Researcher: The target is a DUF2789 domain-containing protein from Pseudomonadota.

Target sequence: MQNHLRTLPELFAQLGLDETPEEFVRRHAPLAPDVALEEAPFWSDAQKAFLATELARDADWAILIDRLDARLRDAPDLPMH

Starting minibinder: SVRDLFKKLIRVFYREQSLEAVERAAREIFRKYRISREDFREGFEFAEAVYEQVDQEKEARNFRYMMEDLKRVFAEYLAQ

Co-folded model of the target and the binder:
């Protein structure tokens, strides 16, 4: 049985964003290390509330929000074991 | 649910950007919830589904390393 996974474009639609995830990351990266994603200045108050709630609930959106966060911070290469 | 447990591991992966953090969380989860081979297979299939959505090379490489680490940690858990 396949579960329907949410996608980054679906998250953007949920947030009311018109641009692609790639365009968004290009415009806003890098996010400063000491700024939480949901506190970034480019969100509206409604967007901040959605992000904070979904992260706190460990909701289905939470992986996608964490993926967006990592992309905004240019995550490093991880060592192979 | 097993899916929720693996979601937690994937979230540790992204939040910590550390394979060591994922390994530590996995050991705790496998022991605490007594994850069976069938449980692991189900959870790993979820991780594979997430992996299939990753479209950036660096993210995909790191995610694949995490999936390999999860297999190794689970094998160690079963051997004890």
């Amino acid at each position: 049985m396949q579960n329907h996974l949410r996608t980054l474009p679906e998250l953007f639609a949920q947030l009311g964003l018109d641009e692609t995830p790639e365009e968004f990351v290009r415009r806003h990266a890098p996010l400063a290390p000491d700024v939480a994603l949901e506190e970034a200045p480019f969100w509206s108050d409604a967007q901040k509330a959605f992000l904070a709630t979904e992260l706190a609930r460990d909701a289905d959106w939470a992986i996608l929000i964490d993926r967006l966060d990592a992309r905004l911070r240019d995550a490093p290469d991880l060592p192979m074991h | 649910s097993v899916r929720d447990l693996f979601k937690k591991l994937i979230r540790v992966f992204y939040r910590e950007q550390s394979l060591e953090a994922v390994e530590r969380a996995a050991r705790e989860i496998f022991r605490k919830y007594r994850i069976s081979r069938e449980d692991f297979r189900e959870g790993f299939e979820f991780a594979e589904a997430v992996y299939e959505q990753v479209d950036q090379e660096k993210e995909a490489r790191n995610f694949r390393y995490m999936m390999e680490d999860l297999k190794r940690v689970f094998a160690e858990y079963l051997a004890q």

Modeller: All structures and binding effects discussed here are computed predictions rather than measurements.

Researcher: What does E59K, in the binder's fourth helix, do?

Modeller: It is predicted to diminish binding. Binder E59 forms a salt bridge with target R67, whereas lysine only grazes target A70, A75 and D77. Reversing the charge probably replaces attraction to that arginine with repulsion.

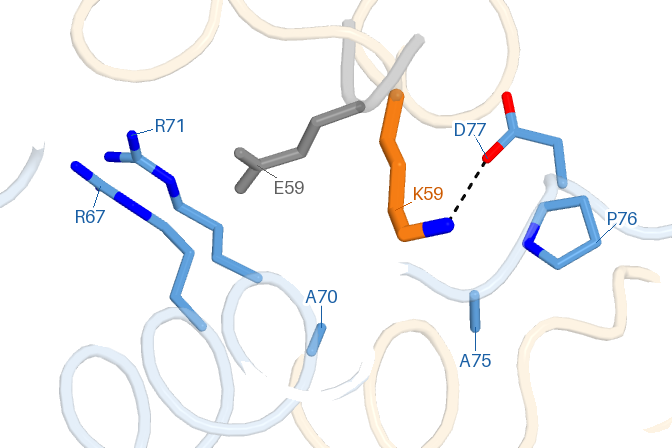
E59K near target R67 and R71, with the old side chain gray, the new one orange and target residues blue. Throughout, dashed lines are the polar contacts of just the one model drawn; only those that persist from model to model count as bonds in the text.

Researcher: And E59A?

Modeller: That is also predicted to diminish binding. Alanine gives up the bridge to target R67 and makes no lasting contact. As it is uncharged, repulsion cannot be the whole story: the glutamate itself seems valuable.

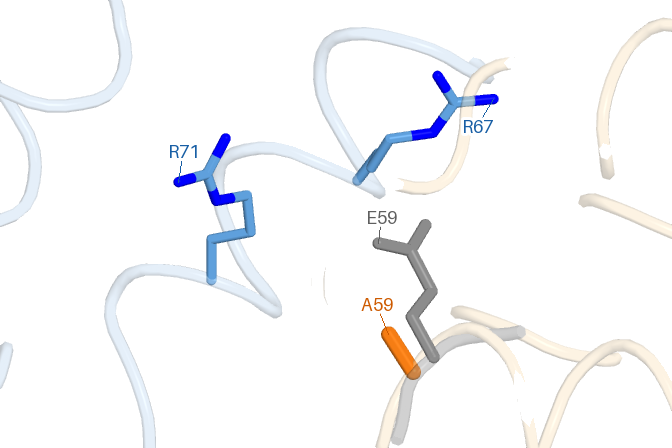
E59A beside target R67 and R71.

Researcher: How about Q56L, in the loop before that helix?

Modeller: Predicted binding is essentially unchanged. Leucine rests against target R71, as glutamine does. Binder D55 gains a salt bridge to that arginine, while binder N62 loses its hydrogen bonds to the target backbone, so the changes may offset each other. The starting design remains the running best.

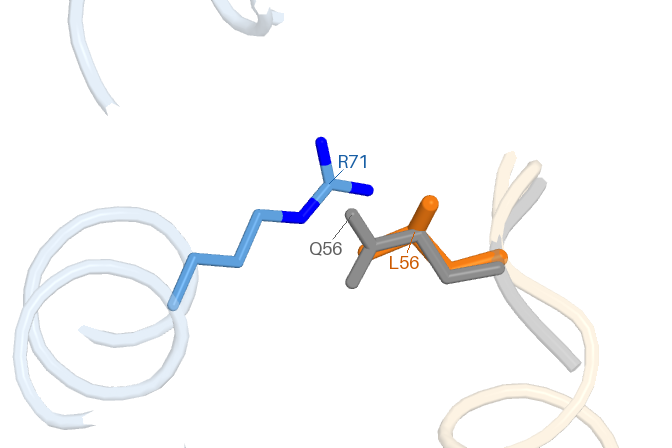
Q56L next to target R71.

Researcher: What comes of A49W, in the third helix?

Modeller: The substitution is predicted to diminish binding. Both alanine and tryptophan lie against target L5, so the large ring finds no new partner. Its bulk may be awkward here, but the contacts offer no clear explanation.

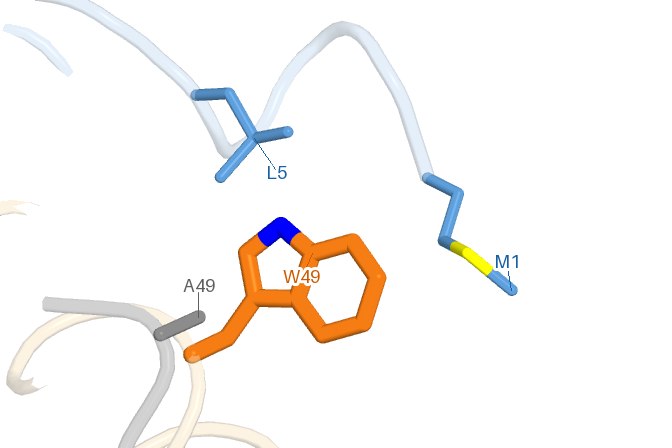
A49W with target M1 and L5.

Researcher: What about Q17A+N62H, in the first loop and fourth helix?

Modeller: Together they are predicted to diminish binding. Alanine loses glutamine's contact with target A75. Binder N62 hydrogen-bonds to the backbone of target P76 and L78, while histidine merely leans on target D77. An amide is well suited to gripping exposed backbone, though either substitution could be responsible.

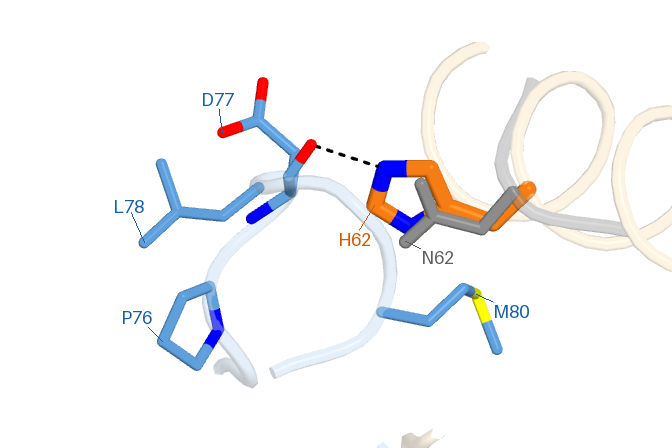
N62H alongside target P76, D77, L78 and M80.

Researcher: And V50M+D69H, in the third and fourth helices?

Modeller: This mutant is predicted to leave binding about where it is. Methionine keeps valine's contact with target L5 and also reaches target I63. Histidine settles against target H81, which aspartate only brushes. The extra packing brings no evident benefit, and neither substitution is kept.

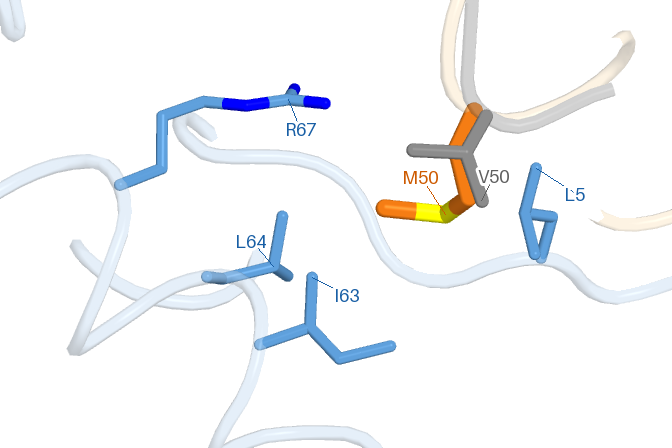
V50M among target L5, I63, L64 and R67.

Researcher: What happens with I10Q, in the first helix?

Modeller: The prediction is diminished binding. Isoleucine sits against target I63, but glutamine hardly reaches it, and binder F46 loses its contact there too. A polar amide probably suits this hydrophobic patch poorly.

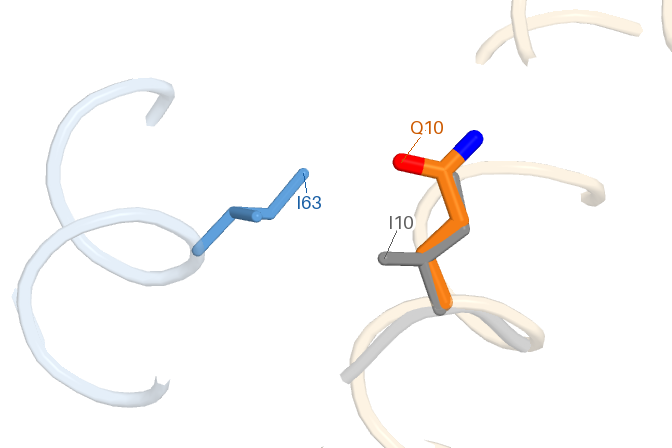
I10Q facing target I63.

Researcher: How does Q56L+Y65H fare?

Modeller: It is predicted to boost binding and becomes the running best. Leucine again lies against target R71. In the binder's fourth helix, histidine preserves tyrosine's packing on target M80 and adds a hydrogen bond to the backbone of target L78. Since Q56L alone is neutral, Y65H is the likely source of the gain, at least alongside leucine. Its smaller ring may place a polar atom better against the target's tail.

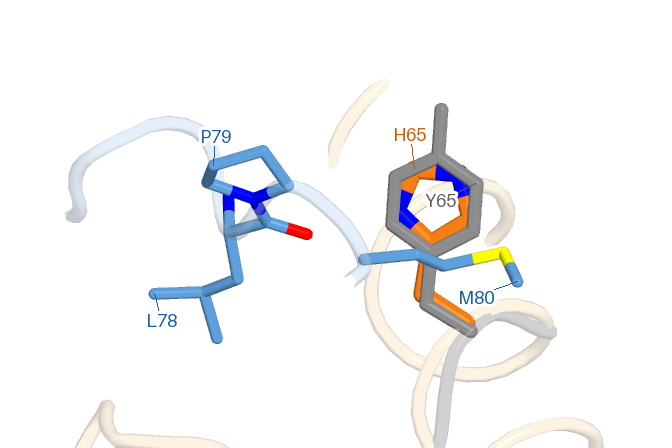
Y65H by target L78, P79 and M80.

Researcher: From there, what does L56I+K58S do?

Modeller: The pair is predicted to diminish binding. Isoleucine maintains the contact with target R71. Binder K58 hydrogen-bonds to the backbone of target A75 and lies along target D77. Serine bonds to the target P76 backbone instead, and binder N62 loses its own bond there. Lysine's reach and charge may matter, but the two effects cannot be separated.

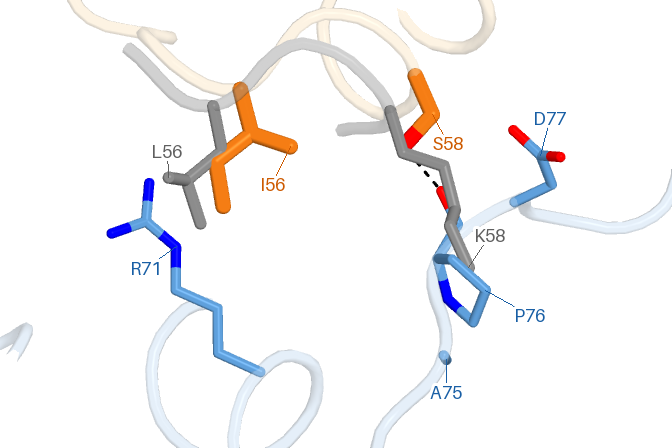
K58S and L56I with target R71, A75, P76 and D77.

Researcher: And V54W+R61N?

Modeller: That mutant is predicted to diminish binding sharply, and no reliable bound arrangement emerges. In the running best, binder loop residue V54 skims target R67, and binder R61 forms a salt bridge with target D77. Crowding by tryptophan or loss of the charge pair could each contribute.

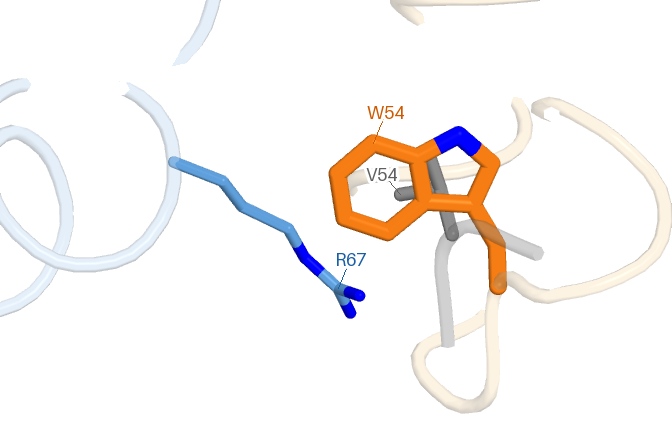
V54W near target R67.

Researcher: What about R11V, in the first helix?

Modeller: It is predicted to diminish binding severely, leaving the binder's placement uncertain. Binder R11 forms salt bridges with target D58 and D66 and packs against target A62. Short, uncharged valine cannot span those acids, which suggests that the arginine is an anchor.

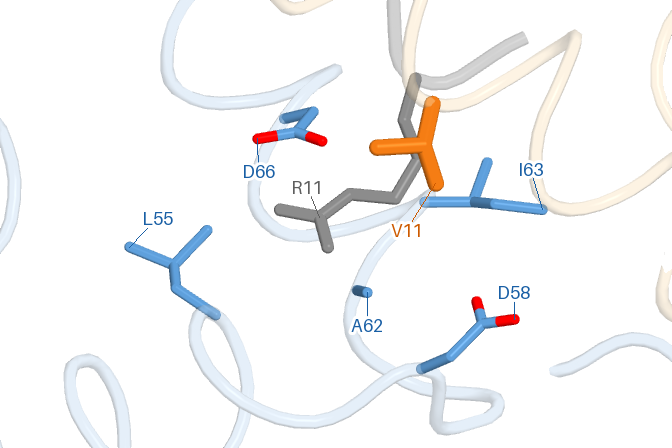
R11V opposite target D58, A62 and D66.

Researcher: What is the effect of L19Y+L56V?

Modeller: These substitutions are predicted to diminish binding. In the second helix, tyrosine extends leucine's contact with target L78 to P79 and M80. Valine, however, nearly loses touch with target R71, and binder D55's bridge to that arginine disappears. The shorter loop residue may cost more than the ring adds, though tyrosine could itself be unfavorable.

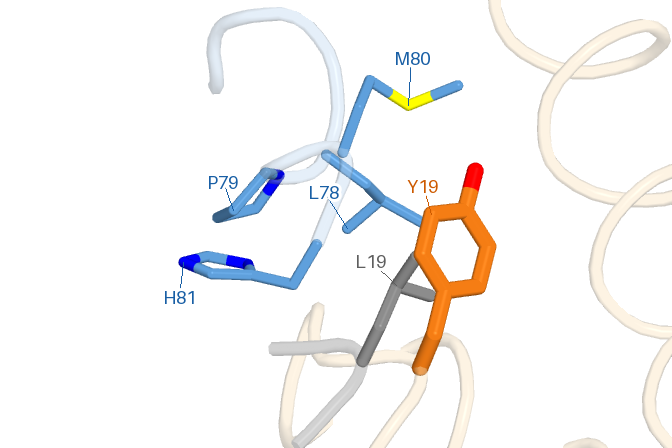
L19Y beside target L78, P79, M80 and H81.

Researcher: And K7R, in the first helix?

Modeller: K7R is predicted to boost binding, so it joins the running best. Arginine retains lysine's salt bridge with target D60 and packing on target I63, but drops the hydrogen bond to the target D58 backbone. Binder V50 now meets target I63 as well. The broader charged group may fit this acidic loop better, although the contacts only hint at why.

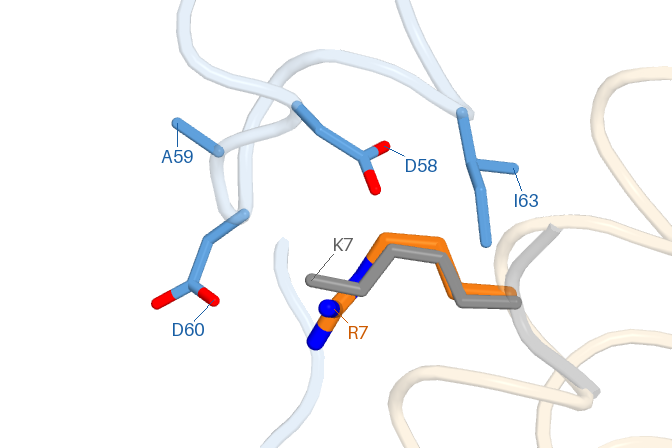
K7R with target D58, A59, D60 and I63.

Researcher: What do the loop substitutions Q17D+D55F do?

Modeller: They are predicted to diminish binding greatly, with no dependable model of the complex. Beforehand, binder Q17 only brushes target A70, A75, P76 and L78, while binder D55 pairs with target R71. Phenylalanine cannot form that salt bridge, and the new aspartate might dislike its nonpolar surroundings. Either could matter.

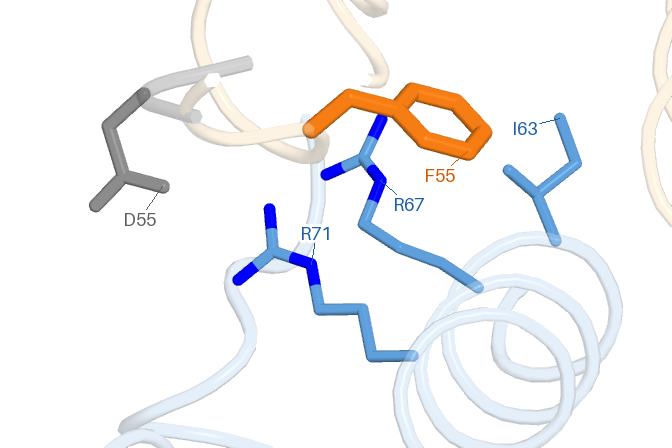
D55F, laid onto the earlier design's pose, near target I63, R67 and R71.

Researcher: How about K58A+E59Q?

Modeller: This combination is predicted to diminish binding steeply. Alanine still touches target D77 but loses lysine's hydrogen bond to the target A75 backbone. Binder E59 by now bridges both target R67 and R71, and neutral glutamine replaces neither bridge. Binder N62 also releases the target backbone. This fits a need for an acid at binder position 59, without isolating its share.

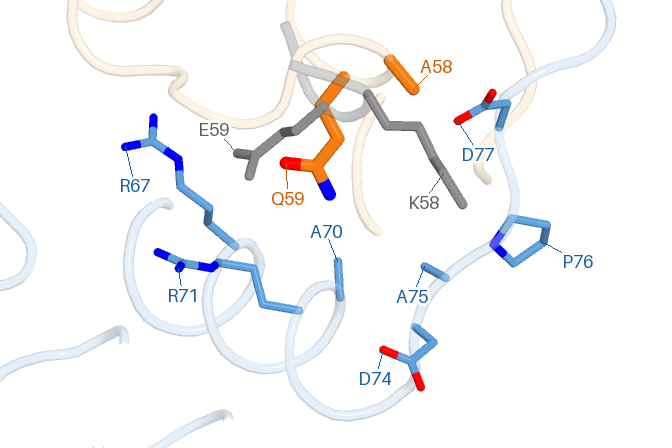
K58A and E59Q around target R67, R71, A75 and D77.

Researcher: And L19T?

Modeller: On its own, it is predicted to diminish binding by a large margin. Leucine packs against target L78, whereas the smaller, more polar threonine holds no stable contact. Binder N62 also loses hold of target P76 and D77, so leucine may help seat the whole tail.

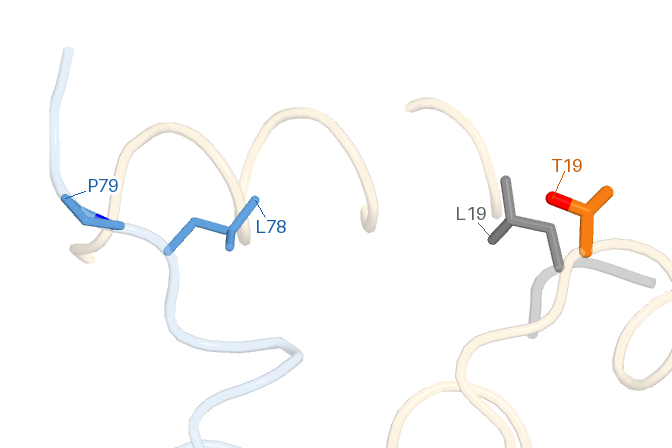
L19T near target L78 and P79.

Researcher: What does R7F give?

Modeller: Diminished binding is predicted. Phenylalanine packs against target D58 and I63 but cannot reproduce arginine's salt bridge with target D60. With lysine and arginine both faring better, this acidic loop appears to prefer a positive neighbor.

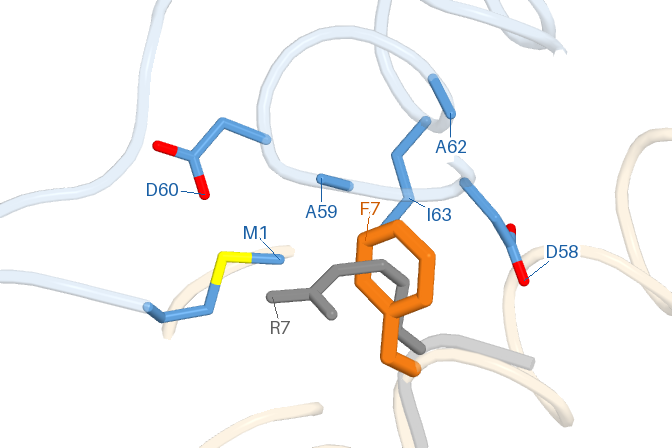
R7F among target D58, A59, D60 and I63.

Researcher: What about R3E+D69L, in the first and fourth helices?

Modeller: The pair is predicted to boost binding, and both enter the running best. Glutamate gives up arginine's hydrogen bond to target Q2 and finds no regular partner. Leucine, like aspartate, only grazes target M80. Binder R7 trades its bridge with target D60 for a hydrogen bond to the target A59 backbone, so that bridge seems dispensable. These contacts do not explain the gain, and neither substitution can be credited alone.

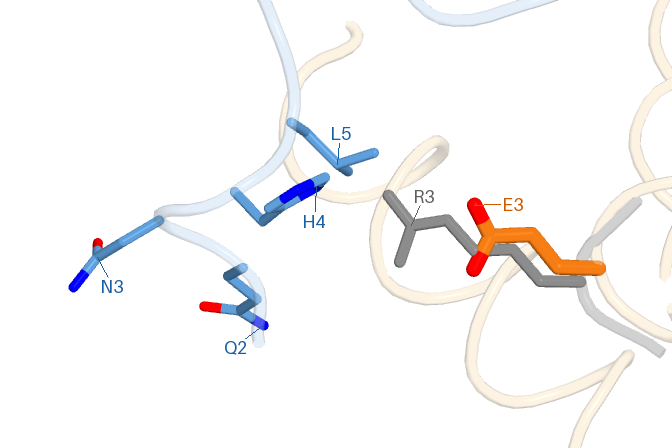
R3E near target Q2, N3, H4 and L5.

Researcher: And Q53E+V54S, where the third helix ends?

Modeller: They are predicted to diminish binding markedly. Glutamine packs against target L5, but glutamate only skims target L5, T7 and R67. Serine, like valine, makes just glancing contact around target R67. Putting a charge beside the target's leucine while removing a nonpolar neighbor may be costly, though the individual effects are unresolved.

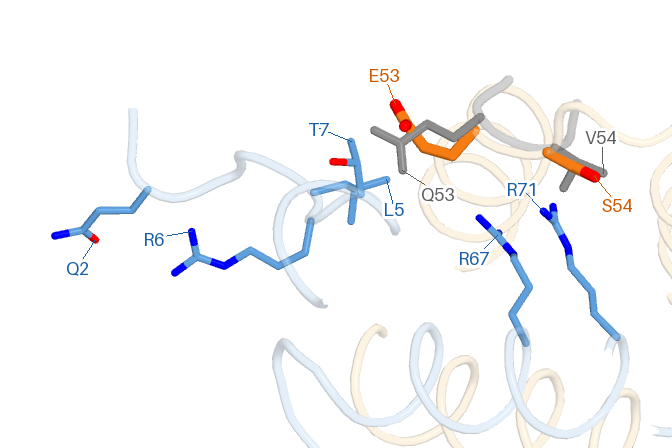
Q53E and V54S with target L5, T7, R67 and R71.

Researcher: Which design is best overall?

Modeller: The one carrying R3E+K7R+Q56L+Y65H+D69L. It is predicted to boost binding greatly over the start, with a confidently modelled interface.

Final sequence: SVEDLFRKLIRVFYREQSLEAVERAAREIFRKYRISREDFREGFEFAEAVYEQVDLEKEARNFRHMMELLKRVFAEYLAQ

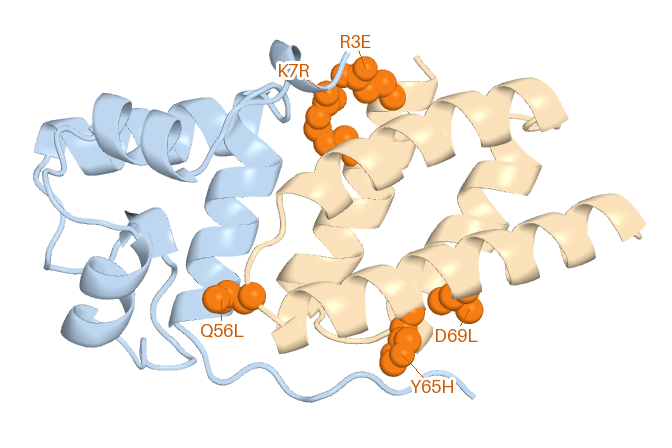
The final complex, with the target pale blue, the binder pale orange and side chains that differ from the start as orange spheres.

Researcher: What does this target want from a binder?

Modeller: The predictions favor complementary charges in separate patches. Binder R11 spans target D58 and D66, with arginine the preferred residue nearby at binder position 7. Binder E59 faces target R67 and R71, joined at R71 by binder D55.

They also favor hydrophobic side chains at binder I10, against target I63, and binder L19, against target L78. Along the target's tail, they favor polar groups that reach the backbone, as binder K58, N62 and H65 do, with binder R61 pairing with target D77. Those supported only by combined substitutions are less certain.

The modelled results argue against removing the charge at binder position 11 or 59, making position 10 or 19 polar, or placing tryptophan at 49. Extra bulk or extra contacts alone do not reliably boost predicted binding.